Biochemist: What surface of the target does this nanobody cover?

Structural biologist: A mostly helical patch, with adjoining loop residues, on an HTH dtxR-type domain-containing protein from Hornefia. Every structure and binding change here comes from a computational prediction, not a measurement.

Biochemist: The target sequence is: MKLTSSHLKYLLAIYEIAKETPEVSSSGIARKLSVSKPSVSTMLVSLQERGFLVKERYGKVHLTDSGYQIARRISENVDTLVDNLPKTGLALTSGEIHAIACIVATEMPDKNFTSV

The starting nanobody is: QVQLVESGGGLVQPGGRLRLSCAASGFTDDIAAMQWYRQSPGTERELVAAIIVRDGETDYGDSVKGRFTISRDNAKTTVYLEMNSLKPEDTATYYCSAVTRSGEYWGRGTQVTVSS

Predicted starting complex, target first:
């Protein structure tokens, strides 16, 4: 079963939050992605069943080694896009640059992720 | 193919009411939740209402609580949004969303305009 762009968006979000704080909460994920509590709960169950994260008590989440490796590769693609998007000449804020990079990296991922 | 088709939008006076409908079809995964979001130009998309399919639990955005009601038809995968006491600030494009274990799916939206 292949990973969807939604799965990749969640893995990337968890990875990015973990760089800022030692604990990743489901409420933090919902805020970062601007999605509902049912959306987060459903996707966390799906990702845990696939072995990419573990849900703990009180809504805490951490990536497994497999989840981390996928999220890291997506994040590297995001960094590459962030470095190169300003060169296009479009008048973009830093926030817009990051948002666009995340969209591209998760909607047009490395084919290895989508062939699983 | 997965489809979410919204209907029921339109122009209405302040204090008026509308009923939005969203029909879901083509889903191969079970739908875990159905939701309504809205977005006005220049703003971020915000959650309006969500309903969990399994138990019927609902959630509402603070700005619509007490005025809007989400419901669904158990015999079909159709969700409704009853909007009462409409205000000019409720003017937005309203999007239907369905949550599955593979991701979140979106309709094209229906326009609601509240104006005197």
């Amino acid at each position: 079963m292949k990973l969807t762009s939604s799965h990749l968006k969640y893995l990337l979000a968890i990875y990015e939050i973990a760089k800022e704080t030692p604990e990743v909460s489901s409420s933090g994920i919902a805020r970062k992605l601007s999605v509902s509590k049912p959306s987060v709960s459903t996707m966390l169950v799906s990702l845990q069943e696939r072995g990419f994260l573990v849900k703990e008590r009180y809504g805490k989440v951490h990536l497994t080694d497999s989840g981390y490796q996928i999220a890291r590769r997506i994040s590297e693609n995001v960094d590459t896009l962030v470095d190169n998007l300003p060169k296009t000449g479009l008048a973009l804020t830093s926030g817009e640059i990051h948002a666009i990079a995340c969209i591209v990296a998760t909607e047009m991922p490395d084919k290895n992720f989508t062939s699983v | 193919q997965v489809q979410l088709v919204e209907s029921g939008g339109g122009l209405v006076q302040p204090g008026g009411r509308l009923r939005l409908s969203c029909a879901a079809s083509g889903f191969t995964d079970d739908i875990a939740a159905m939701q309504w979001y809205r977005q006005s130009p220049g703003t971020e998309r915000e959650l309006v209402a969500a309903i969990i399919v399994r138990d019927g639990e609902t959630d509402y955005g603070d700005s619509v609580k007490g005025r809007f009601t989400i419901s669904r038809d158990n015999a079909k995968t159709t969700v409704y949004l009853e909007m009462n006491s409409l205000k000019p600030e409720d003017t937005a494009t309203y999007y239907c969303s369905a949550v599955t274990r593979s991701g979140e799916y979106w309709g094209r939206g229906t326009q609601v305009t509240v104006s005197s």

Numbering runs sequentially along each chain, not by an antibody scheme. A script picks replacements in the nanobody and makes them on the template, meaning the best design so far. Is binding preserved, improved or reduced following Glu57Tyr?

Structural biologist: Reduced, in the prediction. Glu57, in the binding loop CDR2, has no steady contact with the target, and the tyrosine design cannot be placed reliably. The contacts don't explain this loss.

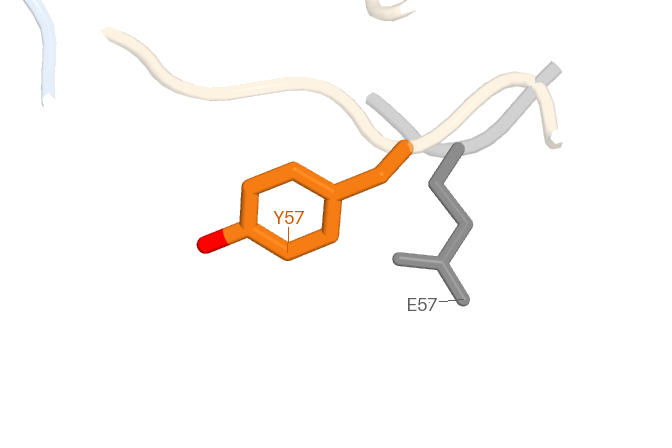
Glu57Tyr, with the old side chain gray and the new one orange; target residues, blue in close-ups, are too distant to be drawn here. Throughout, dashed lines are the polar contacts of just the one model drawn; the text goes by what most predictions agree on, which may be fewer bonds.

Biochemist: Would Ala33Asn/Glu104Lys be a step backward?

Structural biologist: Yes, predicted binding worsens greatly. Ala33 in CDR1 grazes target Pro38, while Glu104 in CDR3 hydrogen-bonds to target Ser39. Lysine reverses the charge and its side chain cannot accept a hydrogen bond, which may matter, but no dependable complex emerges to show it.

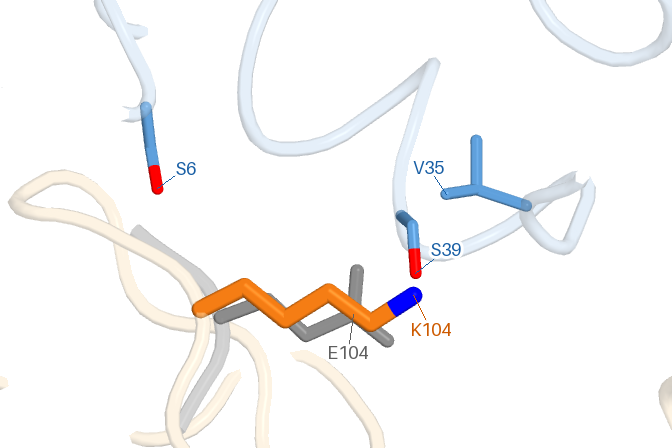
Glu104Lys, overlaid on the template's pose, near target Ser6, Val35 and Ser39.

Biochemist: Does Ala33Gly/Arg101Gly sacrifice binding strength?

Structural biologist: Yes, a great deal of predicted strength. Arg101 in CDR3 makes backbone hydrogen bonds to target His7 and Ser46, rests against that serine and forms a salt bridge with target Glu49. Glycine removes the side chain, and two glycines may loosen the loops. The new binding arrangement is uncertain.

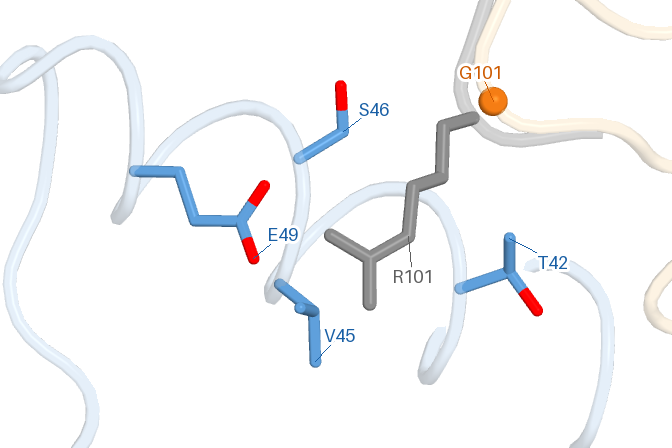
Arg101Gly, overlaid on the template's pose, near target Thr42, Val45, Ser46 and Glu49.

Biochemist: Is Asp59Pro likely to harm binding?

Structural biologist: Yes, it is predicted to. Asp59 in CDR2 only brushes target Lys37. Proline removes a negative charge and restricts the backbone; either could matter, but the design has no trustworthy pose.

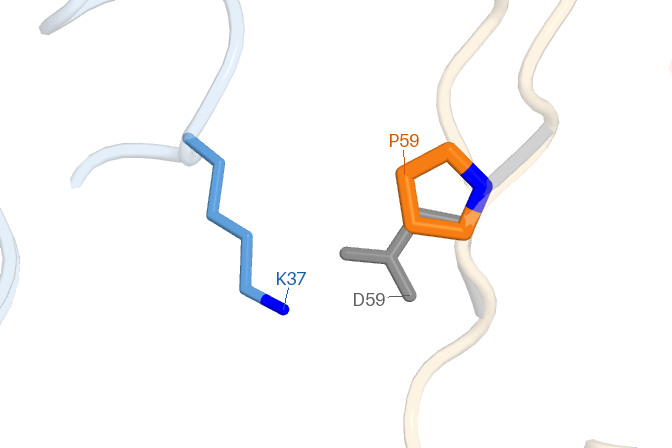
Asp59Pro, overlaid on the template's pose, near target Lys37.

Biochemist: What happens to binding following Thr100Tyr?

Structural biologist: It is predicted to fall. Thr100 in CDR3 lightly touches target Thr42 and Met43. An aromatic ring may suit this part of the loop poorly, though its contacts are unresolved.

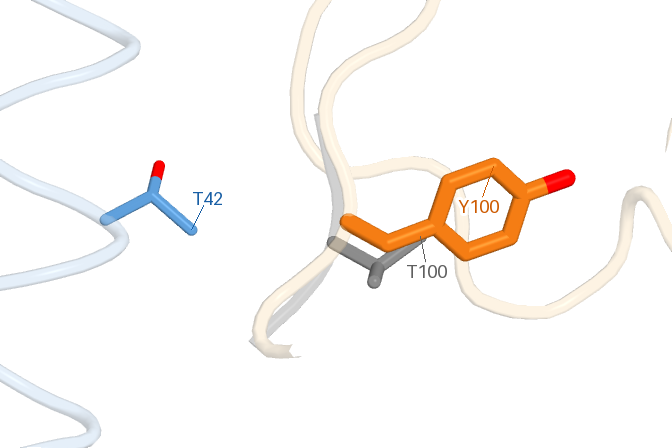
Thr100Tyr beside target Thr42.

Biochemist: Would Ala32Leu/Glu104Gln set the binder back?

Structural biologist: Yes, far back in the prediction. Ala32 in CDR1 sits against target Thr42, where leucine may be too bulky, and glutamine removes the charge from the partner of target Ser39. The complex is uncertain, and I can't separate the two effects.

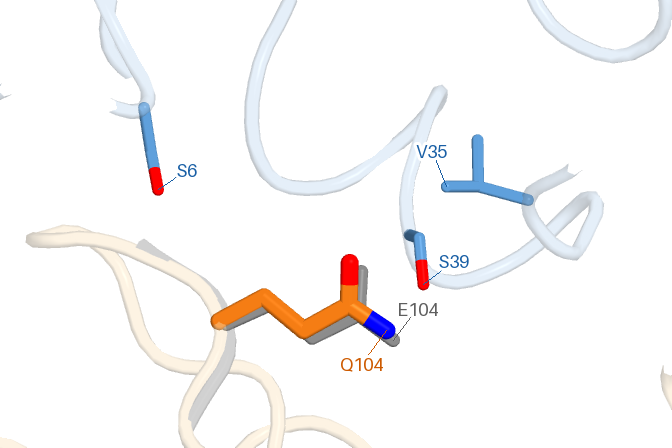
Glu104Gln, overlaid on the template's pose, near target Ser6, Val35 and Ser39.

Biochemist: Does Thr100Arg/Ser102Thr cost any strength?

Structural biologist: No, predicted strength is about the same. Arg100 skims target Thr42 and Met43 as threonine does. Nearby in CDR3, Thr102 keeps the backbone hydrogen bond to target Thr4 and adds packing there, without evident benefit. The starting design remains the template.

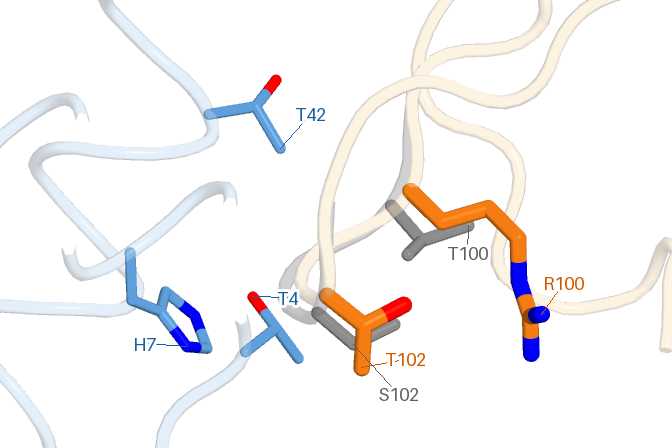
Thr100Arg/Ser102Thr with target Thr4, His7 and Thr42.

Biochemist: Is Thr100Asn likely to be harmful?

Structural biologist: No, it is predicted to be highly beneficial. Asn100 itself still only grazes target Thr42 and Met43. However, binder Val99 now packs against target Met43, and binder Glu104 gains a backbone hydrogen bond to target Ser6. I infer that asparagine favors a loop shape that seats its neighbors better. This design becomes the template.

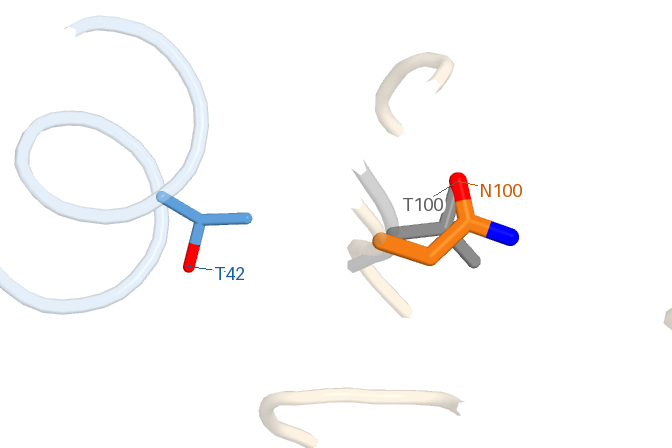
Thr100Asn beside target Thr42.

Biochemist: Is binding preserved, improved or reduced with Ala50Met/Ile52Thr?

Structural biologist: Sharply reduced, by prediction. In CDR2, Met50 packs against target Pro38, which alanine hardly reaches, but Thr52 loses isoleucine's contact with that ring. Binder Arg45 gains a hydrogen bond to the backbone of target Leu33, while binder Val99 loses target Met43. The lost nonpolar packing may outweigh the gains.

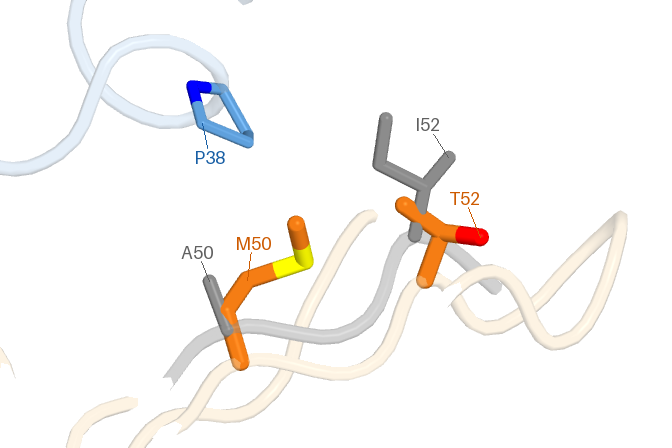
Ala50Met/Ile52Thr around target Pro38.

Biochemist: Would Ile52Met/Gly103Leu/Glu104Ser be a step backward?

Structural biologist: Yes, modelled binding is far worse. In the template, Ile52 meets target Pro38, Gly103 in CDR3 brushes target Ser6 and Met43, and Glu104 bonds to target Ser6 and Ser39. Leucine might crowd the loop and serine might fall short, but no reliable structure confirms either.

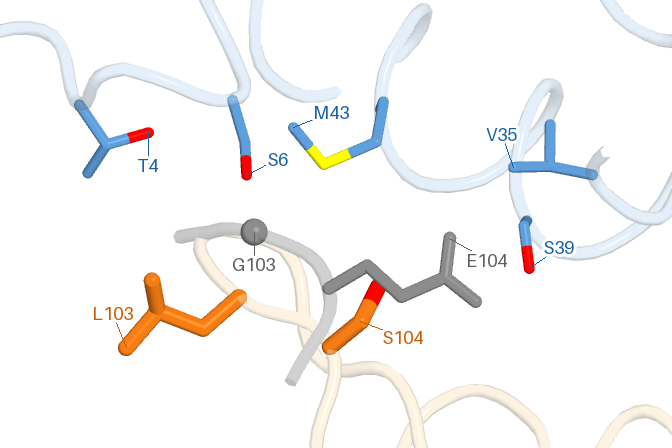
Gly103Leu/Glu104Ser with target Thr4, Ser6, Val35, Ser39 and Met43.

Biochemist: Does Ala33Ile/Ser102Gly sacrifice strength?

Structural biologist: Yes, the predicted loss is large. Ile33 packs more fully against target Pro38, Gly102 keeps the backbone bond to target Thr4, and binder Arg45 bonds to target Leu33's backbone. But binder Ala32 and Ile52 come away from target Thr42 and Pro38, respectively. The larger residue at 33 may displace them.

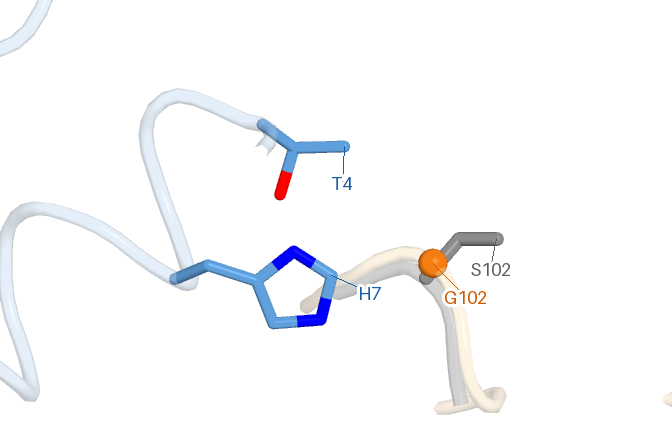
Ser102Gly with target Thr4 and His7.

Biochemist: Is Ala32Ser likely to hurt binding?

Structural biologist: No, it is predicted to be neutral. Serine rests against target Thr42 as alanine does, and its hydroxyl finds no hydrogen bond to the target. The template keeps Thr100Asn as its only replacement.

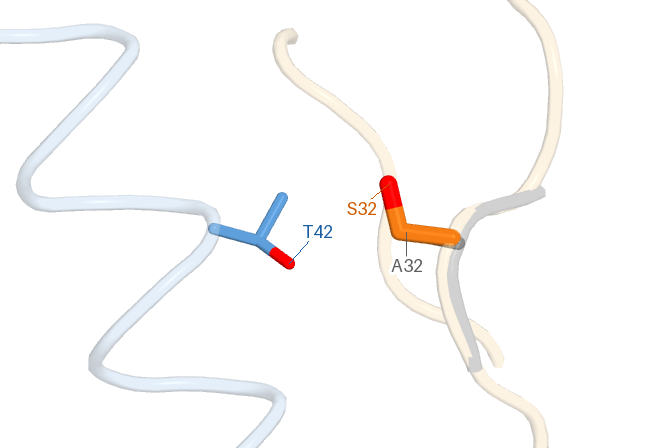
Ala32Ser beside target Thr42.

Biochemist: How does binding fare following Val99Asn/Gly103Thr?

Structural biologist: It drops steeply in the prediction. Val99 in CDR3 nestles against target Ser39, Thr42 and Met43, where a polar amide may be a poor substitute. Threonine also adds bulk and stiffness at 103. With the complex unresolved, either could be responsible.

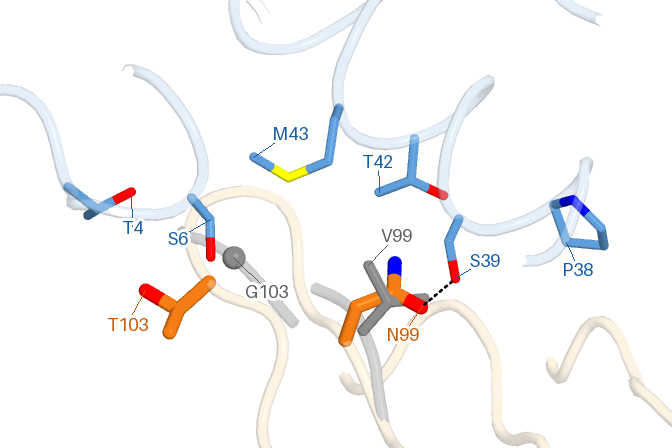
Val99Asn/Gly103Thr with target Thr4, Ser6, Pro38, Ser39, Thr42 and Met43.

Biochemist: Would Ala33Phe/Gly103Ser/Glu104Thr move the binder backward?

Structural biologist: Yes, expected binding worsens greatly. Ala33 and Gly103 are tiny residues just touching the target, so larger ones may not fit, and threonine may lack glutamate's reach to target Ser39. This design settles into no convincing pose.

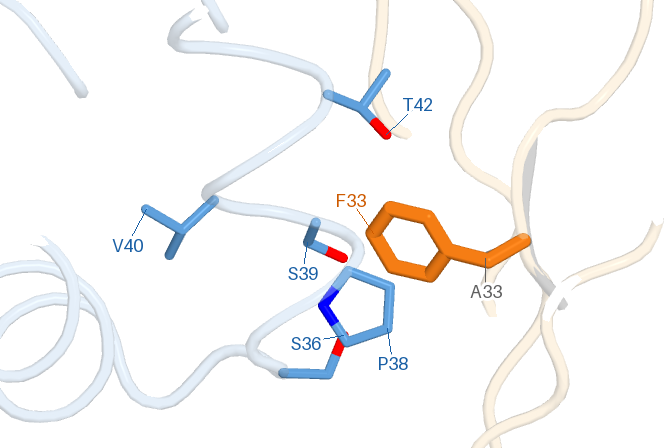
Ala33Phe, overlaid on the template's pose, near target Ser36, Pro38, Ser39, Val40 and Thr42.

Biochemist: Does Ala32Phe/Ala50Met/Asn100Ser give up strength?

Structural biologist: Yes, a lot, as computed. It puts large side chains where alanines face target Thr42 and Pro38, and removes the favorable Asn100. Crowding and a changed loop shape are both plausible, but the new contacts can't be assigned.

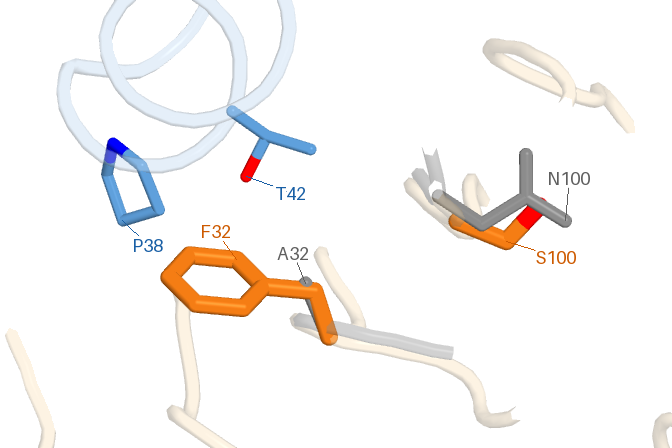
Ala32Phe/Asn100Ser, overlaid on the template's pose, near target Pro38 and Thr42.

Biochemist: Is Ile52Val/Arg101Leu likely to be harmful?

Structural biologist: No, it is predicted to help. Val52 retains the packing against target Pro38. In this template Arg101 offers only its backbone bonds to target His7 and Ser46, without the starting salt bridge. Leu101 keeps those bonds and packs against target Val45 and Ser46, which plausibly suits a nonpolar side chain. Neither replacement is tested alone, and both enter the template.

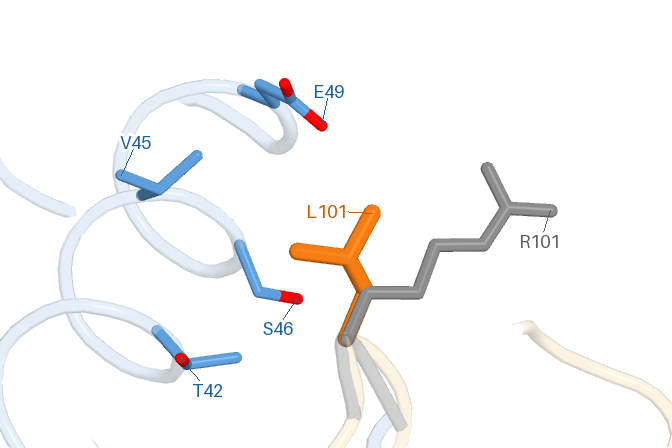
Arg101Leu with target Thr42, Val45, Ser46 and Glu49.

Biochemist: Is binding preserved, improved or reduced following Asn100Thr/Leu101His?

Structural biologist: Greatly reduced, in the prediction. His101 keeps leucine's contacts, Thr100 still grazes the target, and binder Ala50 gains packing against target Pro38. But binder Val99 loses target Met43, Glu104 loses target Ser6, and Arg45 loses a bond to target Ser34's backbone. The first two losses undo the gains from Thr100Asn, pointing to the reversion, though histidine may contribute.

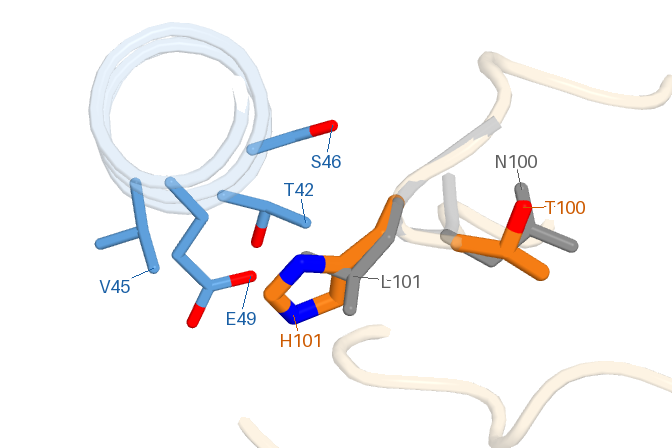
Asn100Thr/Leu101His with target Thr42, Val45, Ser46 and Glu49.

Biochemist: Would Glu104Asn be a step backward?

Structural biologist: Yes, predicted binding worsens. Asn104 keeps the hydrogen bonds to target Ser6 and Ser39 and even adds one to target Tyr10, so the contacts don't account for it. Glutamate's charge or length may matter.

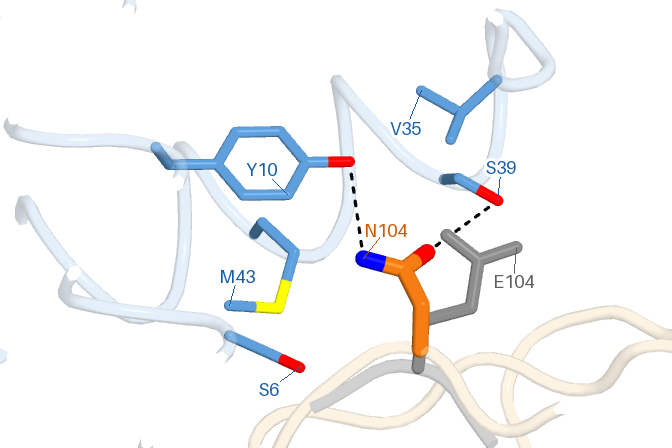
Glu104Asn with target Ser6, Tyr10, Val35, Ser39 and Met43.

Biochemist: Does Ala32Ser/Met34Tyr/Ser102Gln sacrifice binding strength?

Structural biologist: No, predicted strength improves. Ser32 stays against target Thr42, and position 34 in CDR1 has no steady target contact with either residue. Gln102 keeps the backbone bond to target Thr4 and adds a hydrogen bond to target Arg50. Glutamine's longer reach is a plausible explanation, but its effect isn't isolated. All three replacements join the template.

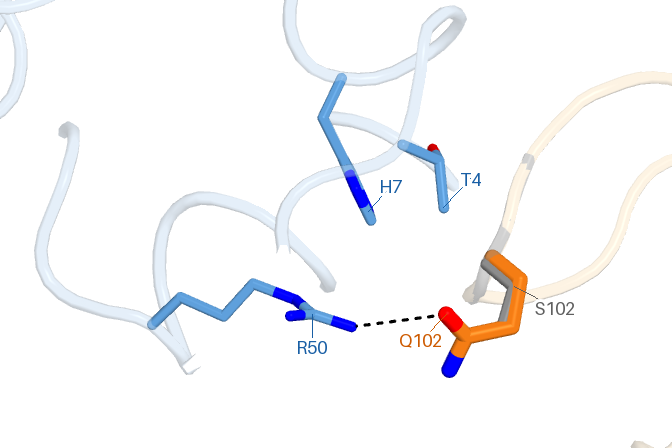
Ser102Gln with target Thr4, His7 and Arg50.

Biochemist: Which design is best overall?

Structural biologist: The one carrying Ala32Ser/Met34Tyr/Ile52Val/Thr100Asn/Arg101Leu/Ser102Gln. Its interface is modelled with confidence, and its predicted binding is far better than the starting design's.

Its sequence is: QVQLVESGGGLVQPGGRLRLSCAASGFTDDISAYQWYRQSPGTERELVAAIVVRDGETDYGDSVKGRFTISRDNAKTTVYLEMNSLKPEDTATYYCSAVNLQGEYWGRGTQVTVSS

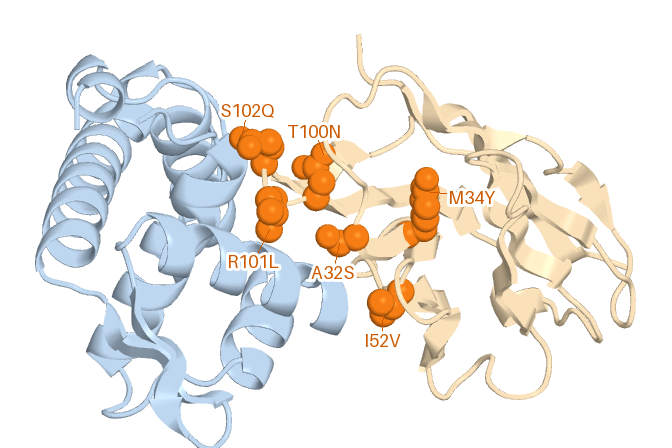
The whole final complex, with the target pale blue, the binder pale orange and side chains that differ from the start as orange spheres.

Biochemist: So what does this target want from a binder?

Structural biologist: The predictions favor a well-seated CDR3. Nonpolar Val99 lies against target Ser39, Thr42 and Met43, while the backbone at binder positions 101, 102 and 104 bonds to target His7, Ser46, Thr4 and Ser6. Asparagine at 100 gives the clearest single gain, apparently by positioning its neighbors. Glutamate is preferred at 104. Nonpolar leucine at 101 and long, polar glutamine at 102 both belong to improved designs, though each arrives with other replacements.

Around that loop, the favored binder has small residues at 32 and 33 and a branched nonpolar one at 52, covering target Thr42 and Pro38. Binder Gln35 and the framework residues Tyr37, Arg45 and Leu47 hold the target stretch from Leu33 to Ser39, although no design varies them.

The predictions argue against tyrosine at binder positions 57 or 100, proline at 59 and asparagine at 104. Less certainly, because the replacements come in combinations, they disfavor bulk at 32, 33, 50 or 103, polar residues at 52 or 99, and glycine at 101. An added contact seems to be worth little when it comes at the cost of existing packing.